# Substitutions in a minibinder against a Streptomyces DUF3253 protein

The starting design is a 94-residue minibinder that rests its third and fifth helices against a DUF3253 domain-containing protein from Streptomyces. All structures here are predicted, and each binding outcome is computed from them rather than measured.

Target: MDFNITAQEEALLLRIREDLHAGSTPREDDLAAELGDEVRGRVRSLGARGWLVVRPAPDGTVYVEGLSSLAESALSNRRDVGDQ

Starting design: SLEEELLEEVDEEELDKLSALEQAQLFYRKVNFILWVEAEGEISEKQRRMVRATRRTIKVLKRRFKEGERESKDPNLRKILRENARMAERILSQ

Computed backbone of the complex, before any changes:
């Protein structure tokens, strides 16, 4: 199965994975503060495309709770494709 | 409407029209909906019906993921389907 992600999307997924491995659930606001406001659209697009598991809180904060299996496979496949 | 779509179970004929990627995307949208409702302190009767319909859709998708894993020869697809079935089991056990 071939997964189409851009380099910017891949970088964001890898950054999120670092936080998740450290035991954090990154907030959309904190990602935007670090990486720029355009990342909000990427987070929302990745969530709508089923690449992120997201949890909106009752106070309106959005957390990224995890990567979906789609995202995990896409990150693995790009490493394999890179060896070609 | 979106609310009407969330209240109705997705039947298997409609699922057959979706690619494996589209079915996985639908699944994670349903998972995200469950997580959203779980974050609310008080839910309405309409939201409870939406949760029930969503959980039934997740059960159907879980079965289809397991069947697809057994039938697929693509190791990447098999891994996705296995992991989606495990996520479905986690959500349904709550």
């Amino acid at each position: 199965m071939d997964f189409n992600i851009t380099a910017q999307e891949e970088a964001l997924l890898l950054r999120i994975r670092e936080d998740l491995h450290a035991g954090s659930t990154p907030r959309e606001d904190d990602l935007a503060a670090e990486l720029g406001d355009e990342v909000r659209g990427r987070v929302r697009s990745l969530g709508a495309r089923g690449w992120l598991v997201v949890r909106p809180a009752p106070d309106g904060t959005v957390y990224v709770e995890g990567l979906s299996s789609l995202a995990e496979s896409a990150l693995s496949n790009r490493r394999d494709v890179g060896d070609q | 409407s979106l609310e009407e779509e969330l209240l109705e179970e997705v039947d298997e004929e409609e699922l057959d029209k979706l690619s494996a990627l589209e079915q996985a995307q639908l699944f994670y949208r349903k998972v995200n909906f469950i997580l959203w409702v779980e974050a609310e302190g008080e839910i309405s009767e309409k939201q409870r019906r939406m949760v029930r319909a969503t959980r039934r859709t997740i059960k159907v998708l879980k079965r289809r993921f397991k069947e697809g894993e057994r039938e697929s020869k693509d190791p990447n697809l098999r891994k996705i389907l296995r992991e989606n079935a495990r996520m479905a089991e986690r959500i349904l056990s709550q």

Along binder helix 3, Leu21 lies against target Leu70, and Trp36 against target Pro56. Between them, Gln25, Tyr28 and Asn32 hydrogen-bond to the target backbone at Arg49, Ser69 and Val54, respectively. On helix 5, Ile80 meets target Ser69 and Ser73, while Asn84 hydrogen-bonds to Ser69. Every substitution is made in the binder, starting from the best design so far, called the parent sequence.

## L35E

Leu35, on helix 3, grazes target Val53, Val54, Arg55 and Glu65. What does glutamate do here?

Predicted binding is reduced, and the binder cannot be placed reliably. A carboxylate may sit poorly beside the valines and Glu65, despite the nearby arginine.

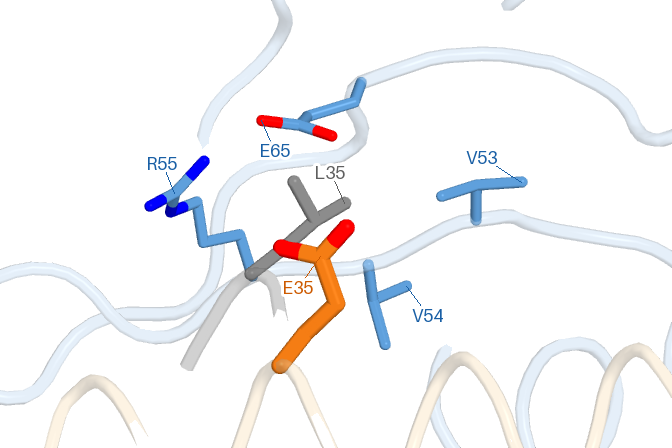
L35E is shown with the old side chain gray, the new one orange, and target Val53, Val54, Arg55 and Glu65 blue. Throughout, dashed lines are the polar contacts of just the one model drawn; some don't hold up in repeat predictions, and the text doesn't count them.

## E38K and I80V

Glu38, on helix 3, brushes target Arg55, while Ile80 rests on target Ser69 and Ser73. How do lysine and valine fare?

The modelled interaction gets weaker, and its geometry is uncertain. Lysine could repel Arg55 and valine offers less packing surface, but their effects cannot be separated.

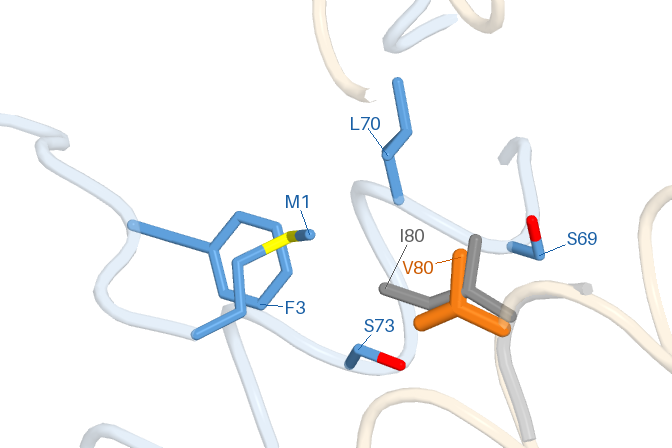
I80V is overlaid on the parent's pose near target Ser69, Leu70 and Ser73.

## N32S and A39I

Asn32 bonds to the backbone of target Val54, and Ala39, farther along helix 3, just reaches target Pro56. What follows from shrinking one and enlarging the other?

Predicted binding is greatly reduced, with no dependable placement. Serine may be too short for the backbone bond, or isoleucine may crowd Pro56.

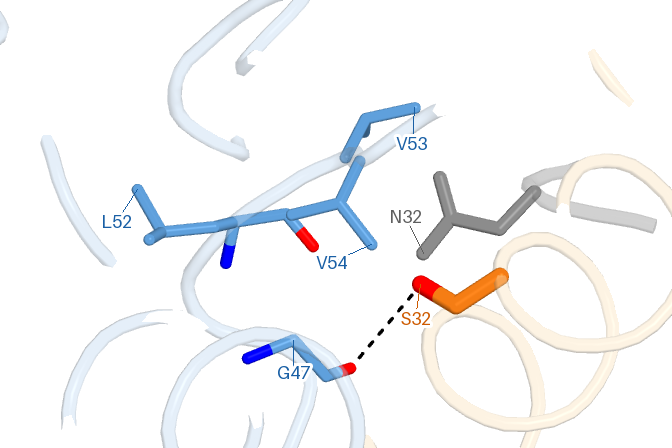
N32S appears with target Gly47, Leu52, Val53 and Val54.

## A24T

Ala24, on helix 3, makes marginal contact with target Leu70. What difference does threonine make?

The modelled interaction gets much stronger, and this design becomes the parent sequence. Thr24 only skims target Ser69 and Leu70, which hardly explains so large a gain. Its extra bulk may help seat the helix.

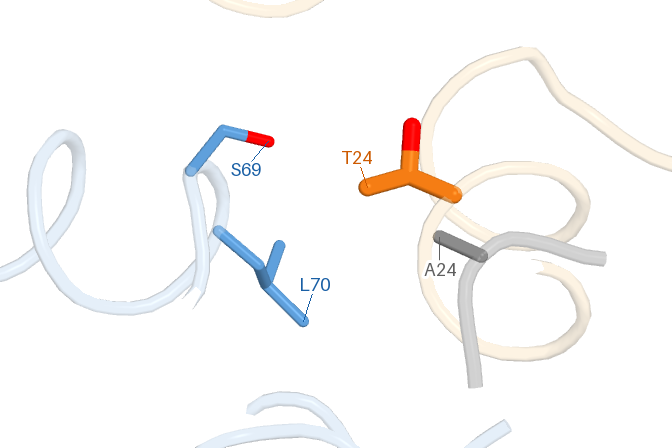
A24T appears beside target Ser69 and Leu70.

## Q25F

In the new parent, Gln25 lies against target Met1, Phe3 and Arg49 and bonds to the Arg49 backbone. How does an aromatic ring compare?

It reduces predicted binding. Phe25 contacts target Met1, Arg49, Gly50 and Leu70, but this packing probably cannot replace the lost hydrogen bond.

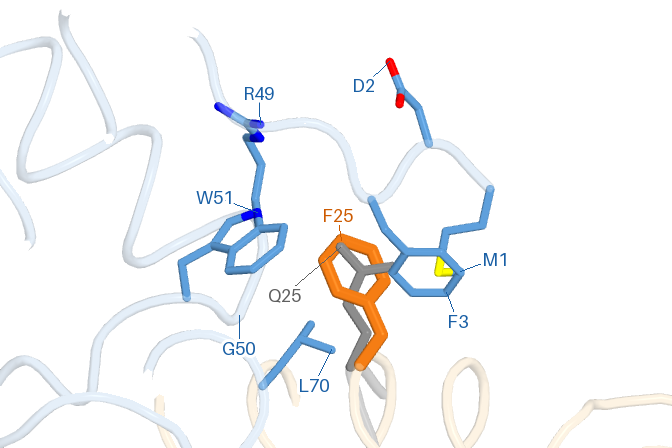
Q25F is shown among target Met1, Phe3, Arg49, Gly50 and Leu70.

## E22M and E83K

Glu22, on helix 3, touches target Met1 and Phe3, while Glu83, on helix 5, touches target Ser69. What happens when both acids are replaced?

The modelled interaction weakens. Lys83 keeps Ser69 and adds a salt bridge to target Glu72, but Met22 only grazes Met1, and binder Gln25 loses Phe3. Losses at the target's N-terminus may outweigh the new charge pair.

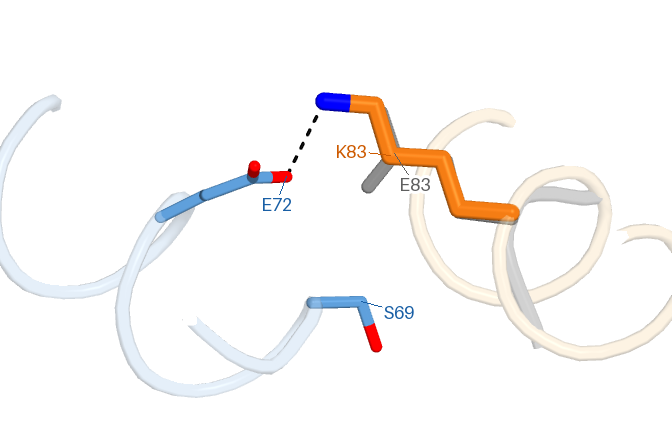
E83K appears with target Ser69 and Glu72.

## Q25F and L35Y

Gln25 holds the backbone of target Arg49, and Leu35 skims the target strand from Val53 to Pro56, plus Glu65. What do two aromatic replacements bring?

Predicted binding is reduced. Phe25 packs broadly, reaching target Trp51, Tyr35 settles on Val53 and Arg55, and binder Asn76 gains a hydrogen bond to target Asn77. Since Q25F is unfavorable alone, its missing backbone bond is a plausible cause.

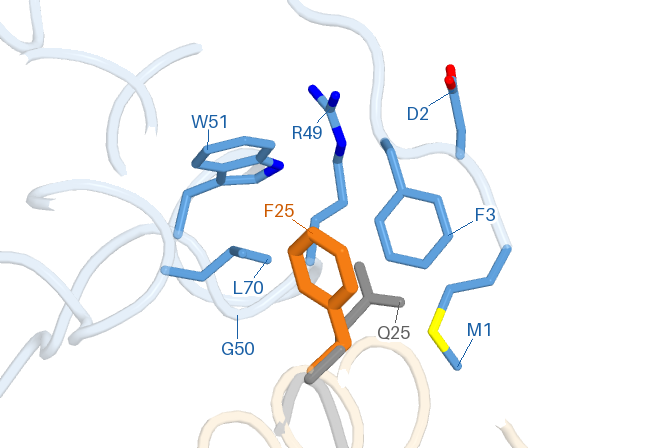
Q25F is drawn with target Met1, Phe3, Arg49, Trp51 and Leu70.

## L35W and N84S

Leu35 sits loosely over the target strand, and Asn84 hydrogen-bonds to target Ser69. How do tryptophan and serine compare?

Together they weaken the modelled interaction. Trp35 leans on target Arg55, and Ser84 keeps the Ser69 bond. Binder Tyr28 and Arg29 gain hydrogen bonds to target Ser69 and the Ala48 backbone, respectively, so the contacts do not explain the decline.

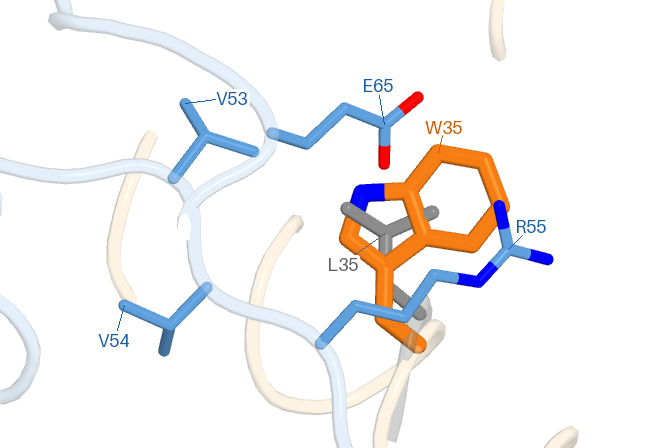
L35W appears with target Val53, Val54, Arg55 and Glu65.

## N32D and R90W

In this parent, Asn32 bonds to the target backbone at Gly47, Leu52 and Val54. Arg90, on helix 5, forms a salt bridge with target Glu65. What comes of replacing both?

Predicted binding is sharply reduced, and no reliable arrangement emerges. Aspartate cannot donate hydrogen bonds to backbone carbonyls as asparagine can, and tryptophan cannot form the salt bridge. Either loss could matter.

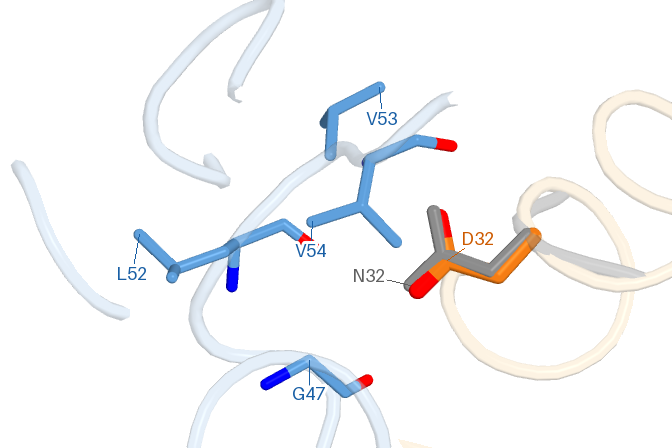
N32D is overlaid on the parent's pose near target Gly47, Leu52 and Val54.

## L35Y and W36E

Leu35 lightly contacts the target strand, and neighboring Trp36 rests on target Pro56. What is the effect of tyrosine followed by glutamate?

Predicted binding is improved, and both substitutions join A24T in the parent sequence. Tyr35 lies against target Val53 and Arg55, while Glu36 only brushes Pro56. The ring may cover the strand better, and the acid may suit nearby Arg55, but neither can be credited alone.

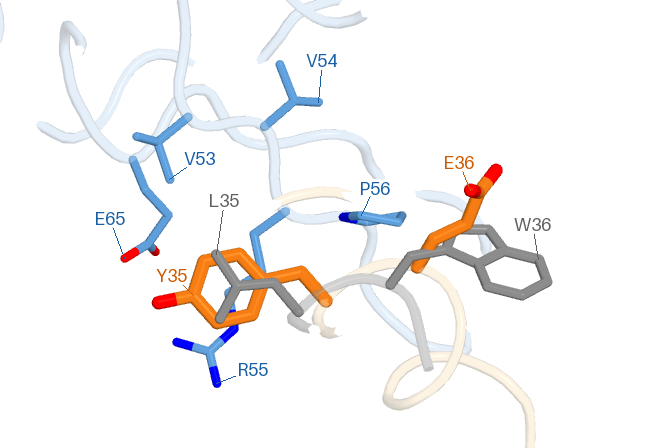
L35Y and W36E appear with target Val53, Arg55 and Pro56.

## E22P and I80N

Glu22 meets target Met1 and Phe3, and Ile80 meets target Ser69 and Ser73. How does the design respond to proline and asparagine?

The modelled interaction gets far weaker, leaving the binder's position unresolved. Proline may disturb helix 3, while asparagine gives up nonpolar packing on helix 5.

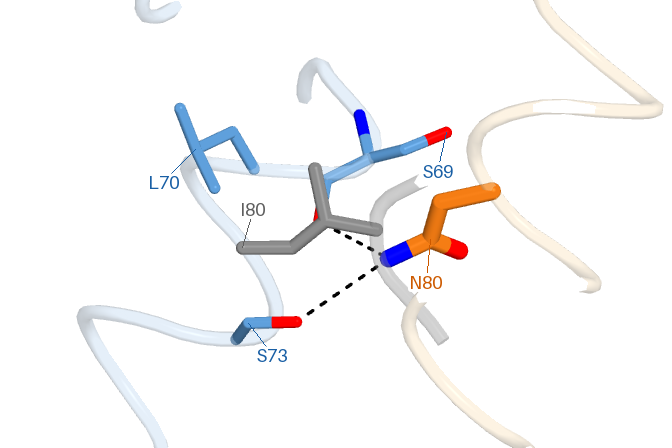
I80N is shown beside target Ser69, Leu70 and Ser73.

## L21W

Leu21 nestles against target Phe3 and Leu70. What does a larger hydrophobic side chain do?

Predicted binding is reduced. Trp21 touches the same residues, suggesting that this patch suits leucine's shape better than a broad, rigid ring.

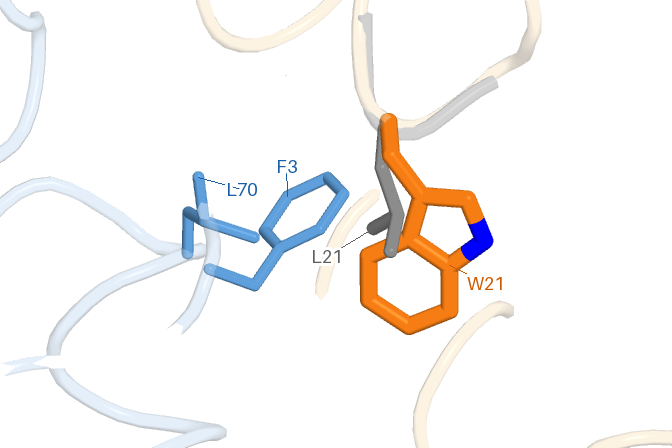
L21W appears with target Phe3 and Leu70.

## N32K and E36F

Asn32 bonds to the backbone of target Gly47, Leu52 and Val54, while Glu36 just reaches target Pro56. What happens with lysine and phenylalanine?

The result is a much weaker modelled interaction with no trustworthy placement. Lysine probably cannot reproduce the compact amide's bonds, though Phe36 may also contribute.

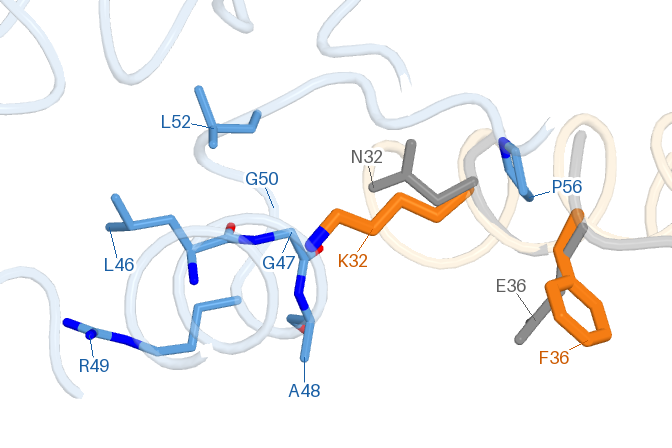
N32K and E36F are overlaid on the parent's pose near target Gly47, Leu52 and Pro56.

## L21I and E22R

Leu21 contacts target Phe3 and Leu70, and Glu22 contacts target Met1 and Phe3. What follows from moving a branch and reversing a charge?

The pair reduces predicted binding. Ile21 keeps only Leu70, Arg22 has no consistent partner, and binder Gln25 loses Met1, although binder Asn32 gains packing against target Val54. A looser hold on the target's N-terminus is the likely cost.

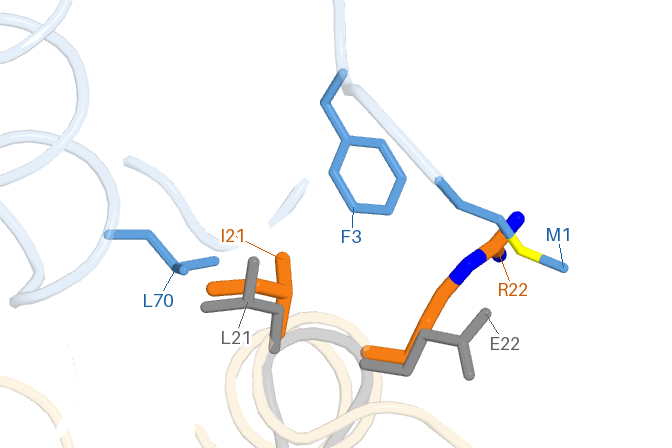
L21I and E22R appear with target Met1, Phe3 and Leu70.

## E22D

Glu22 lies against target Met1 and Phe3. Does shortening the acid matter?

Predicted binding is essentially unchanged, and the parent sequence stays. Asp22 retains only Met1, so this position's Phe3 contact seems dispensable.

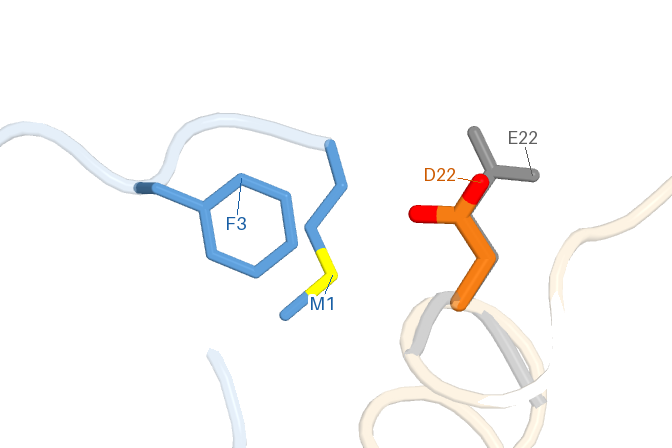
E22D is shown beside target Met1 and Phe3.

## E22R

Glu22, next to target Met1 and Phe3, now becomes arginine on its own. What does charge reversal do?

The modelled interaction stays about the same, and the parent is kept. Arg22 rests on Phe3, so a negative charge appears unnecessary. This points to L21I as the liability in the earlier pair.

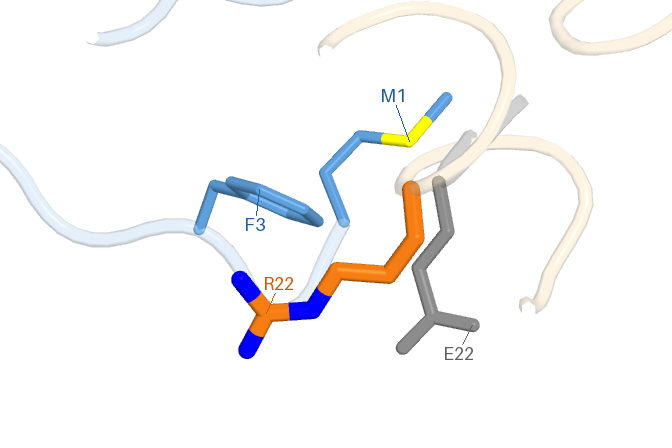
E22R is drawn with target Met1 and Phe3.

## Q25R and Y35L

Gln25 touches target Met1 and Phe3 and bonds to the Arg49 backbone, while Tyr35 covers target Val53 and Arg55. How do arginine and a restored leucine fare?

Predicted binding is greatly reduced. Arg25 keeps only Met1, Leu35 keeps only Arg55, and binder Leu21 trades Phe3 for Met1. The lost backbone bond and thinner strand coverage may both contribute.

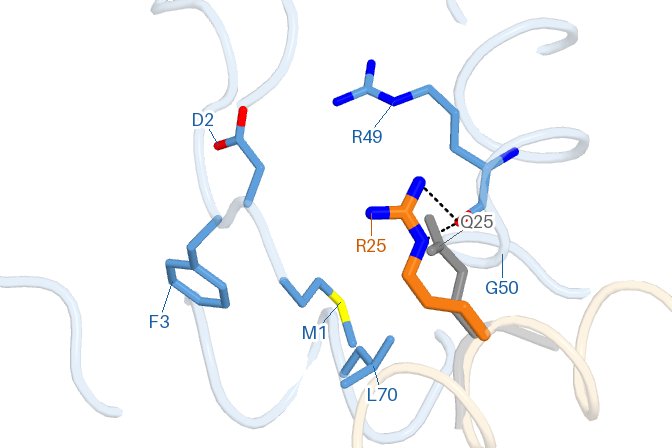
Q25R appears among target Met1, Phe3, Arg49 and Leu70.

## L21P

Leu21 sits against target Phe3 and Leu70. What does proline do in its place?

The modelled interaction becomes far weaker, and the binder's placement is uncertain. Proline lacks leucine's reach and may also distort helix 3.

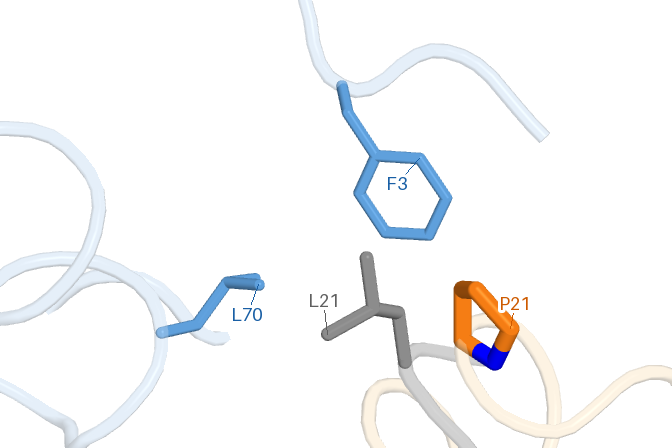
L21P is overlaid on the parent's pose beside target Phe3 and Leu70.

## R29L and I80T

Arg29, on helix 3, grazes target Ala48 and Gly50, and Ile80 rests on target Ser69 and Ser73. What if the first turns nonpolar and the second polar?

Predicted binding is about unchanged, and neither substitution is carried forward. Leu29 meets target Ala48 and Arg49, and Thr80 keeps only Ser69. Binder Glu22 loses target Met1, and binder Glu83 loses Ser69. Gains and losses may cancel.

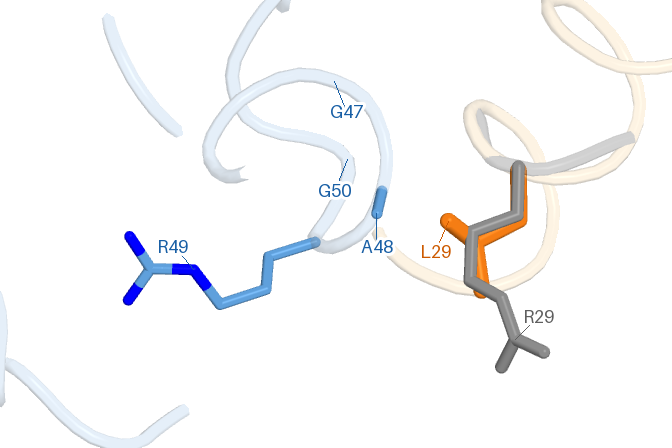
R29L appears with target Gly47, Ala48, Arg49 and Gly50.

## The final design and what this target wants

The best design carries A24T, L35Y and W36E. Its interface is confidently modelled, and its predicted binding is greatly improved over the start.

Final design: SLEEELLEEVDEEELDKLSALEQTQLFYRKVNFIYEVEAEGEISEKQRRMVRATRRTIKVLKRRFKEGERESKDPNLRKILRENARMAERILSQ

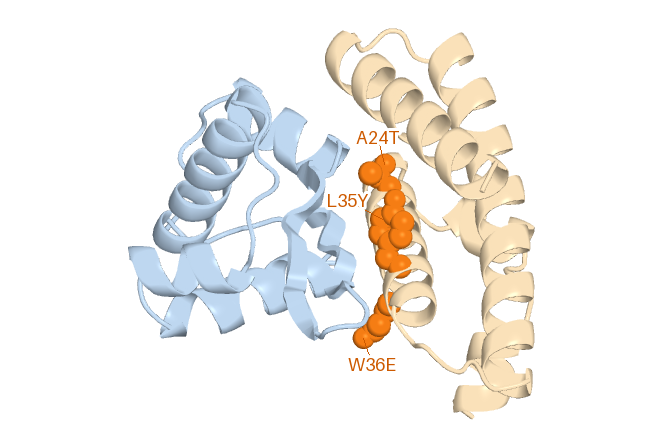
The final complex shows the target in pale blue, the binder in pale orange and the substituted side chains as orange spheres.

The predictions favor a helix that offers neutral amides to the target backbone: Gln25 to target Arg49, and Asn32 to target Gly47, Leu52 and Val54. Every design replacing Asn32 fares far worse, although each carries a second substitution.

Around these amides, they favor leucine at 21 against target Phe3 and Leu70, threonine at 24 beside Leu70, and tyrosine at 35 over target Val53 and Arg55, together with Glu36. Binder Tyr28, never varied, covers target Gly50, Val53 and Ser68. Farther along, binder Glu38 pairs with target Arg55, and Ala39 meets target Pro56 and Ala57. From helix 5, Ile80, Glu83 and Asn84 gather around target Ser69. Binder position 22 accepts either charge.

The predictions argue against replacing either amide, putting glutamate at 35, or using tryptophan, isoleucine or proline at 21. Added packing or a new salt bridge does not by itself ensure stronger predicted binding, particularly when a backbone hydrogen bond or contact with the target's N-terminus is lost.